The target was a 2OG-Fe(II) oxygenase from Bacillus. Its binding site combined an acidic helical patch with neighbouring strands and loops that offered nonpolar side chains and exposed backbone.

Target sequence: MNAIEKEIVLFDGKNIYQDPYKHISVQKVLSPIHANEILNWLEHTDLFLRRNENNNKSNEFIVKDDNCPKDLSFLVSSKGLKFFKIQLEKLFQITFEDNFILSAVKHEPGDGTSIHSDYANIHERSQNFFTHRFLVYLNRQWSEEDGGMLGLFASKDSSSLIKVISPLHNTGIGIAFGKNSHHAVGKICNGNRYSLVFTLKSMDGCYEEEIQRSI

Starting minibinder, 91 residues: MSEEEKKKEEFGRLNKRLLAIVSNAMDDLPGVTPEIKKELKELVRQTYLAETKEELISIGERAVKVLEKVPGAEKTIEEVKEVIEELKKIQ

Backbone model:
Amino acid sequence: MNAIEKEIVLFDGKNIYQDPYKHISVQKVLSPIHANEILNWLEHTDLFLRRNENNNKSNEFIVKDDNCPKDLSFLVSSKGLKFFKIQLEKLFQITFEDNFILSAVKHEPGDGTSIHSDYANIHERSQNFFTHRFLVYLNRQWSEEDGGMLGLFASKDSSSLIKVISPLHNTGIGIAFGKNSHHAVGKICNGNRYSLVFTLKSMDGCYEEEIQRSI
Amino acid sequence: MSEEEKKKEEFGRLNKRLLAIVSNAMDDLPGVTPEIKKELKELVRQTYLAETKEELISIGERAVKVLEKVPGAEKTIEEVKEVIEELKKIQ
Repeated sequence: MNAIEKEIVLFDGKNIYQDPYKHISVQKVLSPIHANEILNWLEHTDLFLRRNENNNKSNEFIVKDDNCPKDLSFLVSSKGLKFFKIQLEKLFQITFEDNFILSAVKHEPGDGTSIHSDYANIHERSQNFFTHRFLVYLNRQWSEEDGGMLGLFASKDSSSLIKVISPLHNTGIGIAFGKNSHHAVGKICNGNRYSLVFTLKSMDGCYEEEIQRSI
Repeated sequence: MSEEEKKKEEFGRLNKRLLAIVSNAMDDLPGVTPEIKKELKELVRQTYLAETKEELISIGERAVKVLEKVPGAEKTIEEVKEVIEELKKIQ
């Protein structure tokens, strides 16, 4: 049981960065076979629902037991989800609440985001409050003309770009959100862009920058 | 597609390509020191803000000089030089 999940959920090539703010990367998140099977599923499913909200245009659905293919059950099984959680806790170096949301996302040409932080002020935090996100990119052959790079900014000023992340197949990117976690998805120019999105909340119930450490 | 639109698309493609190359170099090349990383970050910023092929060519040439200080950067330098040559072909 555990050995099978270890063969599927790899998290190879892990790095943690602090500039411009805490984020992580993974060079190979899943076995290549399973990454390709997920992408094939997402390309052919009719489960996506259009989301056209301020500064966020996409198609998405929550991955659940009743909509996930049997051969991809590791995405919804307690063992598989536990493995993902443990890997993400090791990478971010914090503990997450046991429950997290796994979504599938599709971006079409013209989709993207403006610069934003995903920060919620204390009085705005709802039951959907989250502190971290991790994405697994699922794209057959990406090149720069396709667009959709993730930009990491030091401030809300567009001239503050520090770094871009290319959405390469089976790679992962995670962000620890806070007041200054400014980022944007560049406009999709060609083709559809798929990802799996893990939405997580720290065990402390707040952003990492708000966690008070004992001496 | 008009010739002007084709030129603008090609500039945009090469701009994005140079941006990705320089940004990735900061993290992918083990020989990058903190001082070199600072130079590459400035080049990332300048690449993002560039509006002309002449600006991108100048940025690319500076990126090559910075990367020549980095052991094992030969492939990355070749990629930058390819972008420079493609930029020079834009009328």

Binder helix 1 ran from target E144 and E145 past V164 to K163, while helix 2 covered target F153 and the stretch around L161. All structures and outcomes here are predictions, with no measured affinities behind them. Each trial was built on and compared with the best design so far, called the reference. Residues belong to the binder unless assigned to the target.

In trial 1, the variant with K16->E and N24->S showed greatly reduced predicted binding. No reliable pose emerged. K16 had rested against target E144 and M149, whereas N24 only grazed the surface. Repulsion between glutamates was a plausible cause, although the two mutations were not separated.

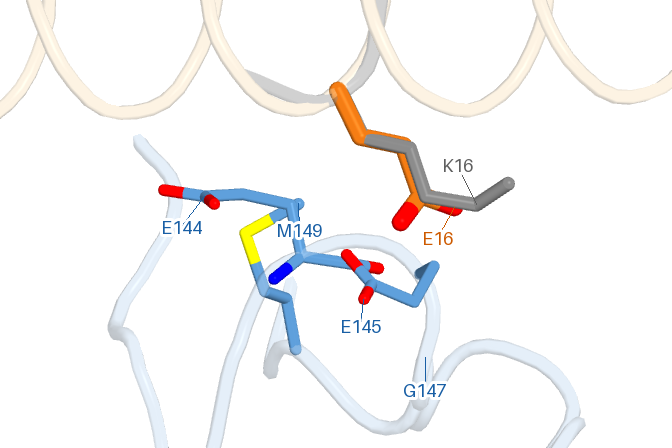
K16->E, overlaid on the earlier pose near target E144 and M149, with the old side chain gray, the new one orange and target residues blue. Throughout, dashed lines are the polar contacts of just the one model drawn; the text follows the consensus of the predictions, so the two can differ.

With R13->K and E79->R present in trial 2, the binder's hold was predicted to tighten greatly. K13 lay against target E145 as arginine had. On helix 4, position 79 went from no lasting contact to a salt bridge with target E144, suggesting a benefit from complementary charge. R45 also reached target S159. Both mutations entered the reference.

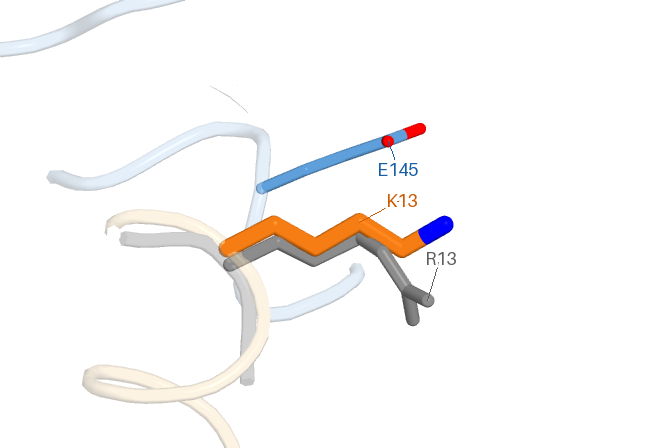
R13->K beside target E145.

Trial 3 compared R45->T and L49->Q with the reference, and the computed outcome was strongly negative for binding. Both original residues had touched target S159. Q49 kept that contact, and T45 hydrogen-bonded to the backbone of target L161, so the contacts did not explain the loss.

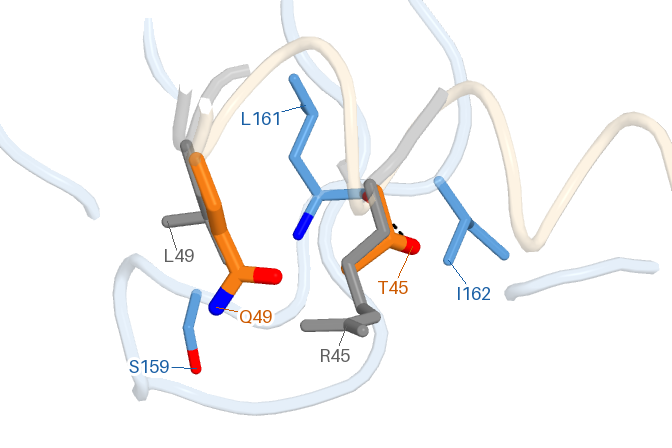
R45->T and L49->Q near target S159, L161 and I162.

Carrying L19->Y and A20->D, the modelled complex of trial 4 appeared far less stable than the reference. The binder could not be placed with confidence. L19 had fitted against target L161 and V164, and A20 against target E144. Tyrosine may have crowded the nonpolar patch, aspartate may have repelled the glutamate, or both.

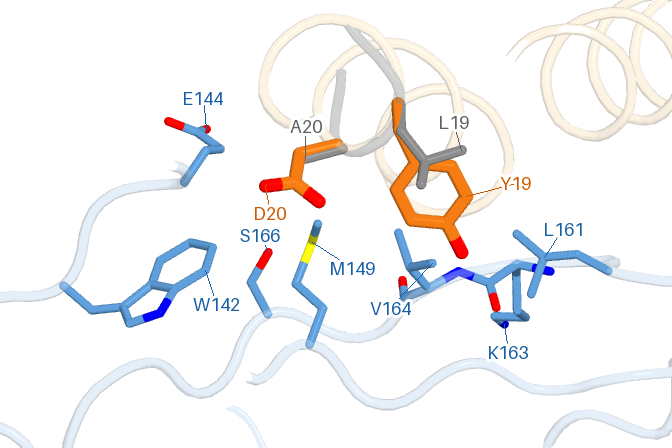
L19->Y and A20->D, overlaid on the earlier pose near target E144, L161 and V164.

Carrying K16->R and R45->Q in trial 5, the binder was predicted to bind better than the reference. R16 still lay against target E144 and M149 and added a hydrogen bond to that glutamate's backbone. Q45 exchanged contact with target S159 for a hydrogen bond to the backbone of target L161. Either bond could have helped anchor its helix, and both mutations were kept.

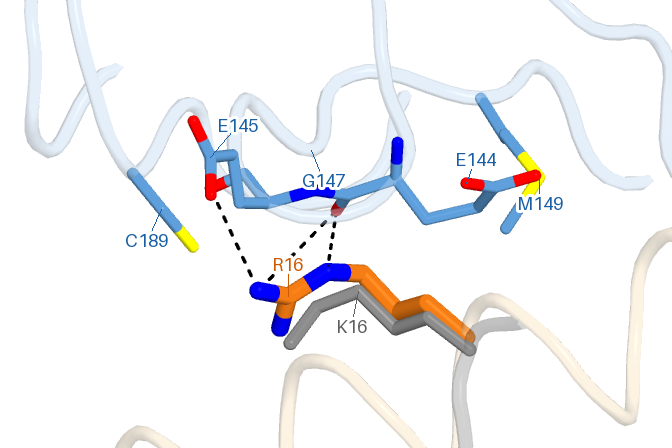
K16->R among target E144, G147 and M149.

The expected effect of L49->M in trial 6 was that binding became neither stronger nor weaker. Methionine met target S159 just as leucine had, consistent with an exchange between nonpolar side chains of similar size. The reference retained leucine.

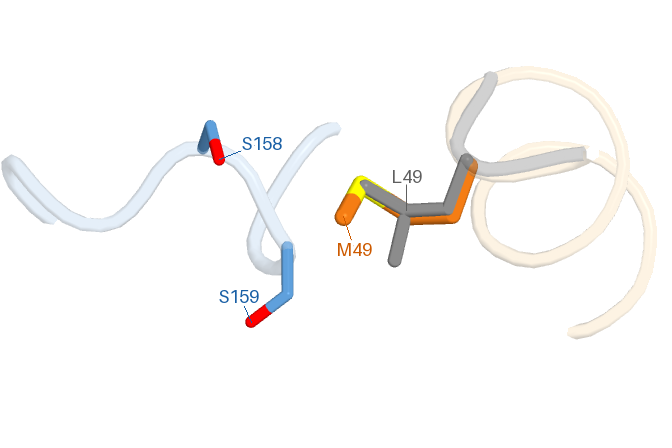
L49->M beside target S158 and S159.

In trial 7, the variant with D27->K and L49->F showed sharply reduced predicted binding. D27 had touched target Y17 and formed a salt bridge with target K163, but lysine found no steady partner. The binder adopted a different pose, with F49 against a patch including target M149, F153 and V185. Those new contacts evidently did not make up for the original arrangement.

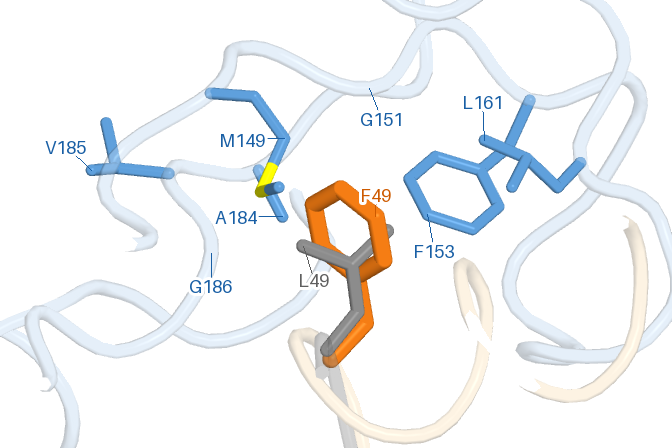
L49->F near target M149, F153 and V185, with the old binder overlaid on the new pose.

With R16->M and Q45->F present in trial 8, the binder's hold was predicted to loosen greatly. No dependable pose remained. Neither new side chain could supply the hydrogen bonds that R16 and Q45 had made to the target backbone, so each of the two helices probably lost an anchor.

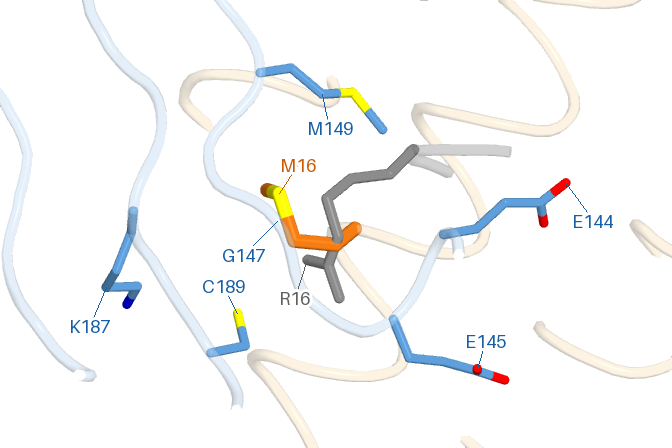
R16->M near target E144, G147 and M149.

Trial 9 compared K41->I with the reference, and the computed outcome was positive for binding. Lysine had paired with target D19 and leaned on target I162. Isoleucine kept the latter contact, while K37, one helical turn away, took over the salt bridge. M26 also met target K163, and Q45 target S159. Giving packing and charge pairing to separate residues apparently suited this edge of the site, and I41 was carried forward.

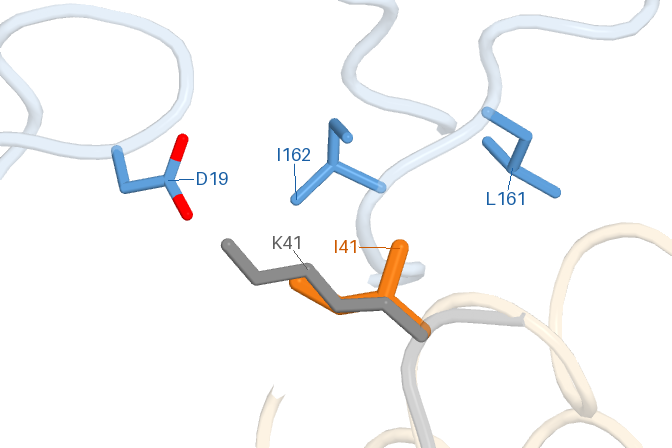
K41->I near target D19, L161 and I162.

Carrying R16->Y, the modelled complex of trial 10 appeared less stable than the reference. Tyrosine touched target G147, M149 and C189 and hydrogen-bonded to the backbone of target K187, but gave up arginine's contacts with target E144. A neutral ring seemed a poorer match for this acidic region.

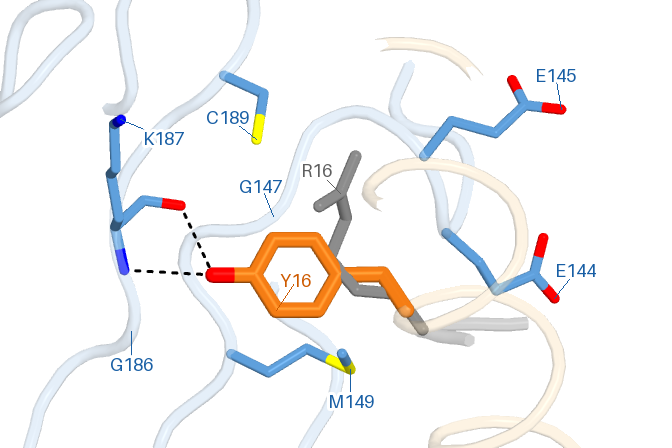
R16->Y among target E144, M149, K187 and C189.

Carrying A20->W and K37->D in trial 11, the binder was predicted to bind far worse than the reference. Where alanine had only brushed the surface, tryptophan pressed against target E144, M149 and S166, and R16 lost its packing against that glutamate. D37 replaced the salt bridge to target D19 with a close pair of negative charges. Both crowding and repulsion may have contributed.

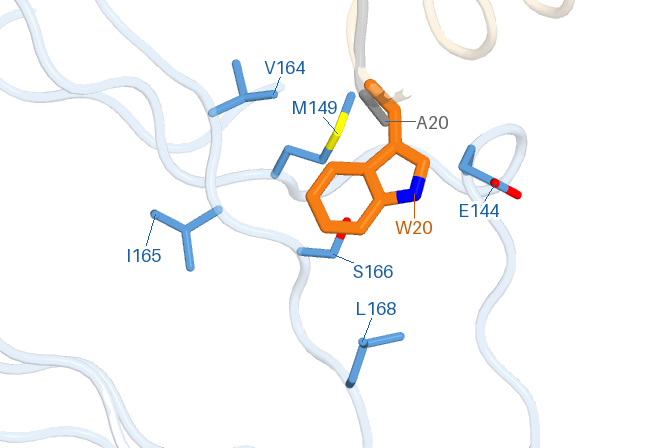
A20->W against target E144, M149 and S166.

The expected effect of S23->L in trial 12 was much weaker binding. Serine, on helix 1, had hydrogen-bonded to the backbone of target V164, and this mutation alone left no convincing pose. Leucine lacks the hydroxyl and was probably too bulky for such a close approach to the strand.

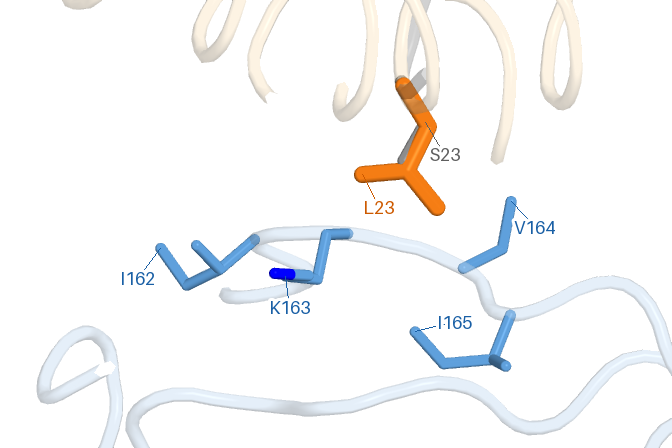
S23->L, overlaid on the earlier pose near target K163 and V164.

In trial 13, the Y48->F variant showed essentially unchanged predicted binding. Phenylalanine preserved the contacts with target F153, S158 and L161, although L19 lost touch with the last of these. The ring therefore seemed to matter more than its hydroxyl. Tyrosine stayed in the reference.

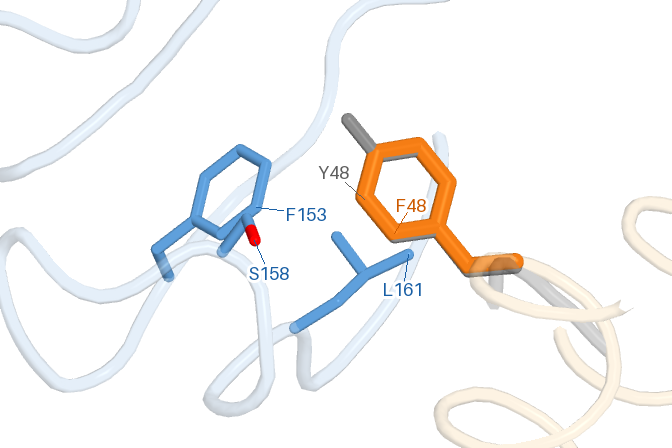
Y48->F against target F153, S158 and L161.

With E9->V and E86->K present in trial 14, the binder's hold was predicted to stay about the same. Neither position, on helices 1 and 4 respectively, made sustained contact with the target before or after. The shift toward positive charge brought no evident benefit there, and neither mutation was kept.

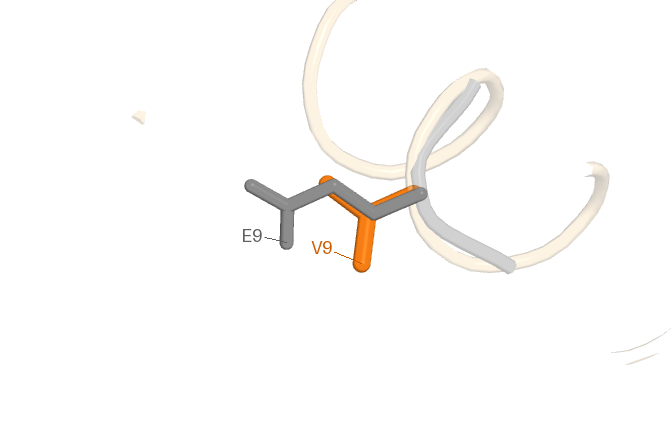
E9->V, with no target residue close enough to be drawn.

Trial 15 compared R16->M alone with the reference, and the computed outcome was negative for binding. Methionine settled against target G147, M149 and C189 but lost the hydrogen bond to target E144. R79 regained its salt bridge to that glutamate, which had lapsed in the reference, yet this apparently could not replace arginine at position 16.

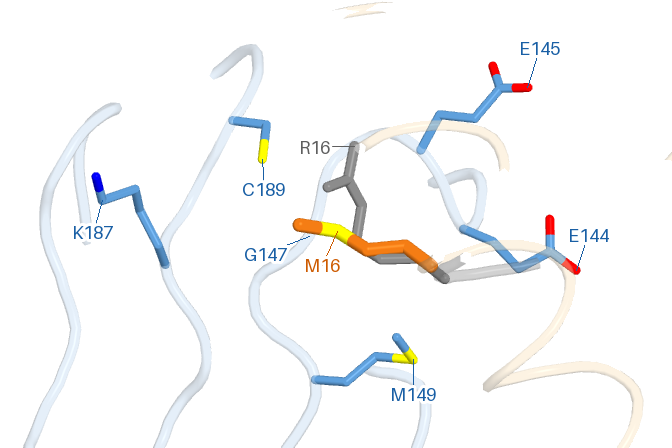
R16->M among target E144, G147, M149 and C189.

Carrying E9->V alone, the modelled complex of trial 16 appeared about as stable as the reference. Neither glutamate nor valine engaged the target, in agreement with trial 14, and E9 was retained.

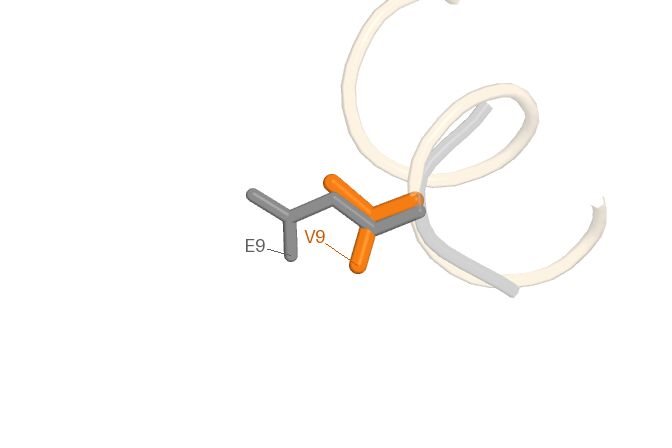
E9->V, too far from the target for any of its residues to appear.

Carrying K13->E in trial 17, the binder was predicted to bind much like the reference. Glutamate still touched target E145 despite their like charges, and R17 lost a salt bridge with target E144. The contacts did not explain why this was tolerated. K13 was retained.

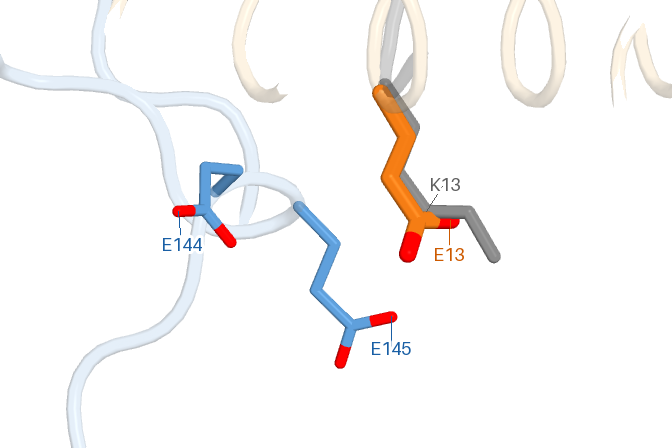
K13->E beside target E144 and E145.

The expected effect of Q45->M and Y48->F in trial 18 was much weaker binding. The complex had no well-defined pose. Q45 had touched target S159 and L161 and hydrogen-bonded to the latter's backbone, a bond methionine could not replace. Because Y48->F alone had been tolerated, the loss pointed to Q45->M, by itself or in combination.

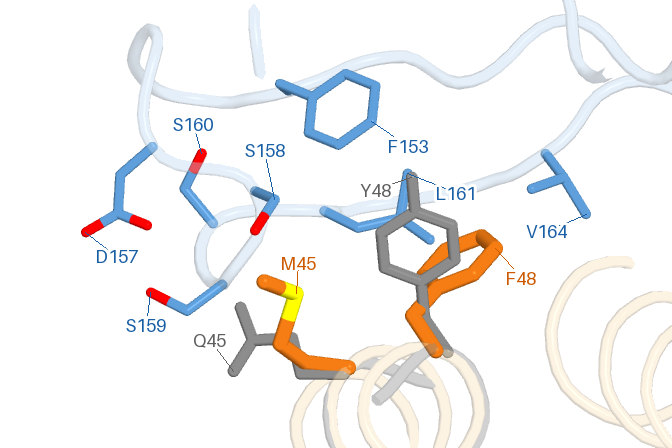
Q45->M and Y48->F, overlaid on the earlier pose near target F153, S159 and L161.

The best design overall was that of trial 9, carrying R13->K, K16->R, K41->I, R45->Q and E79->R. It ranked far above the start in predicted binding, and its interface was modelled with confidence.

Final sequence: MSEEEKKKEEFGKLNRRLLAIVSNAMDDLPGVTPEIKKELIELVQQTYLAETKEELISIGERAVKVLEKVPGAEKTIERVKEVIEELKKIQ

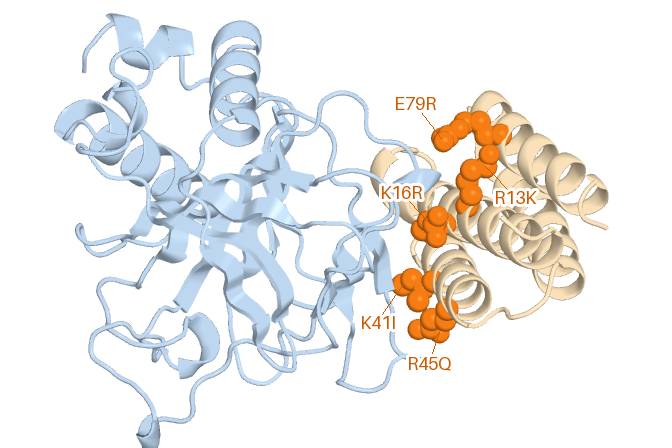
The final complex, with the target pale blue, the binder pale orange and side chains that differ from the start as orange spheres.

The predictions favored two helices that combined nonpolar packing with hydrogen bonds to the target backbone. Those bonds ran from R16 to target E144, from the small S23 to target V164, and from Q45 to target L161. Such a bond was no guarantee, since the variant with T45 and Q49 had one and fared badly. Packing came from L19 and V44 against target L161, I41 against target I162, an aromatic ring at position 48 against target F153, and leucine or methionine at position 49. Salt bridges joined R17 to target E144, D27 to target K163, and K37 to target D19.

The predictions argued against replacing R16 with methionine or tyrosine, or S23 with leucine. With less certainty, because the mutations came in pairs, they also disfavored acids at positions 16, 20 and 37, lysine at 27, large rings at 19, 20 and 49, and nonpolar side chains at 45. Positions 9, 13 and 86 tolerated changes of charge, so charge appeared to matter at particular contacts more than across the binder as a whole.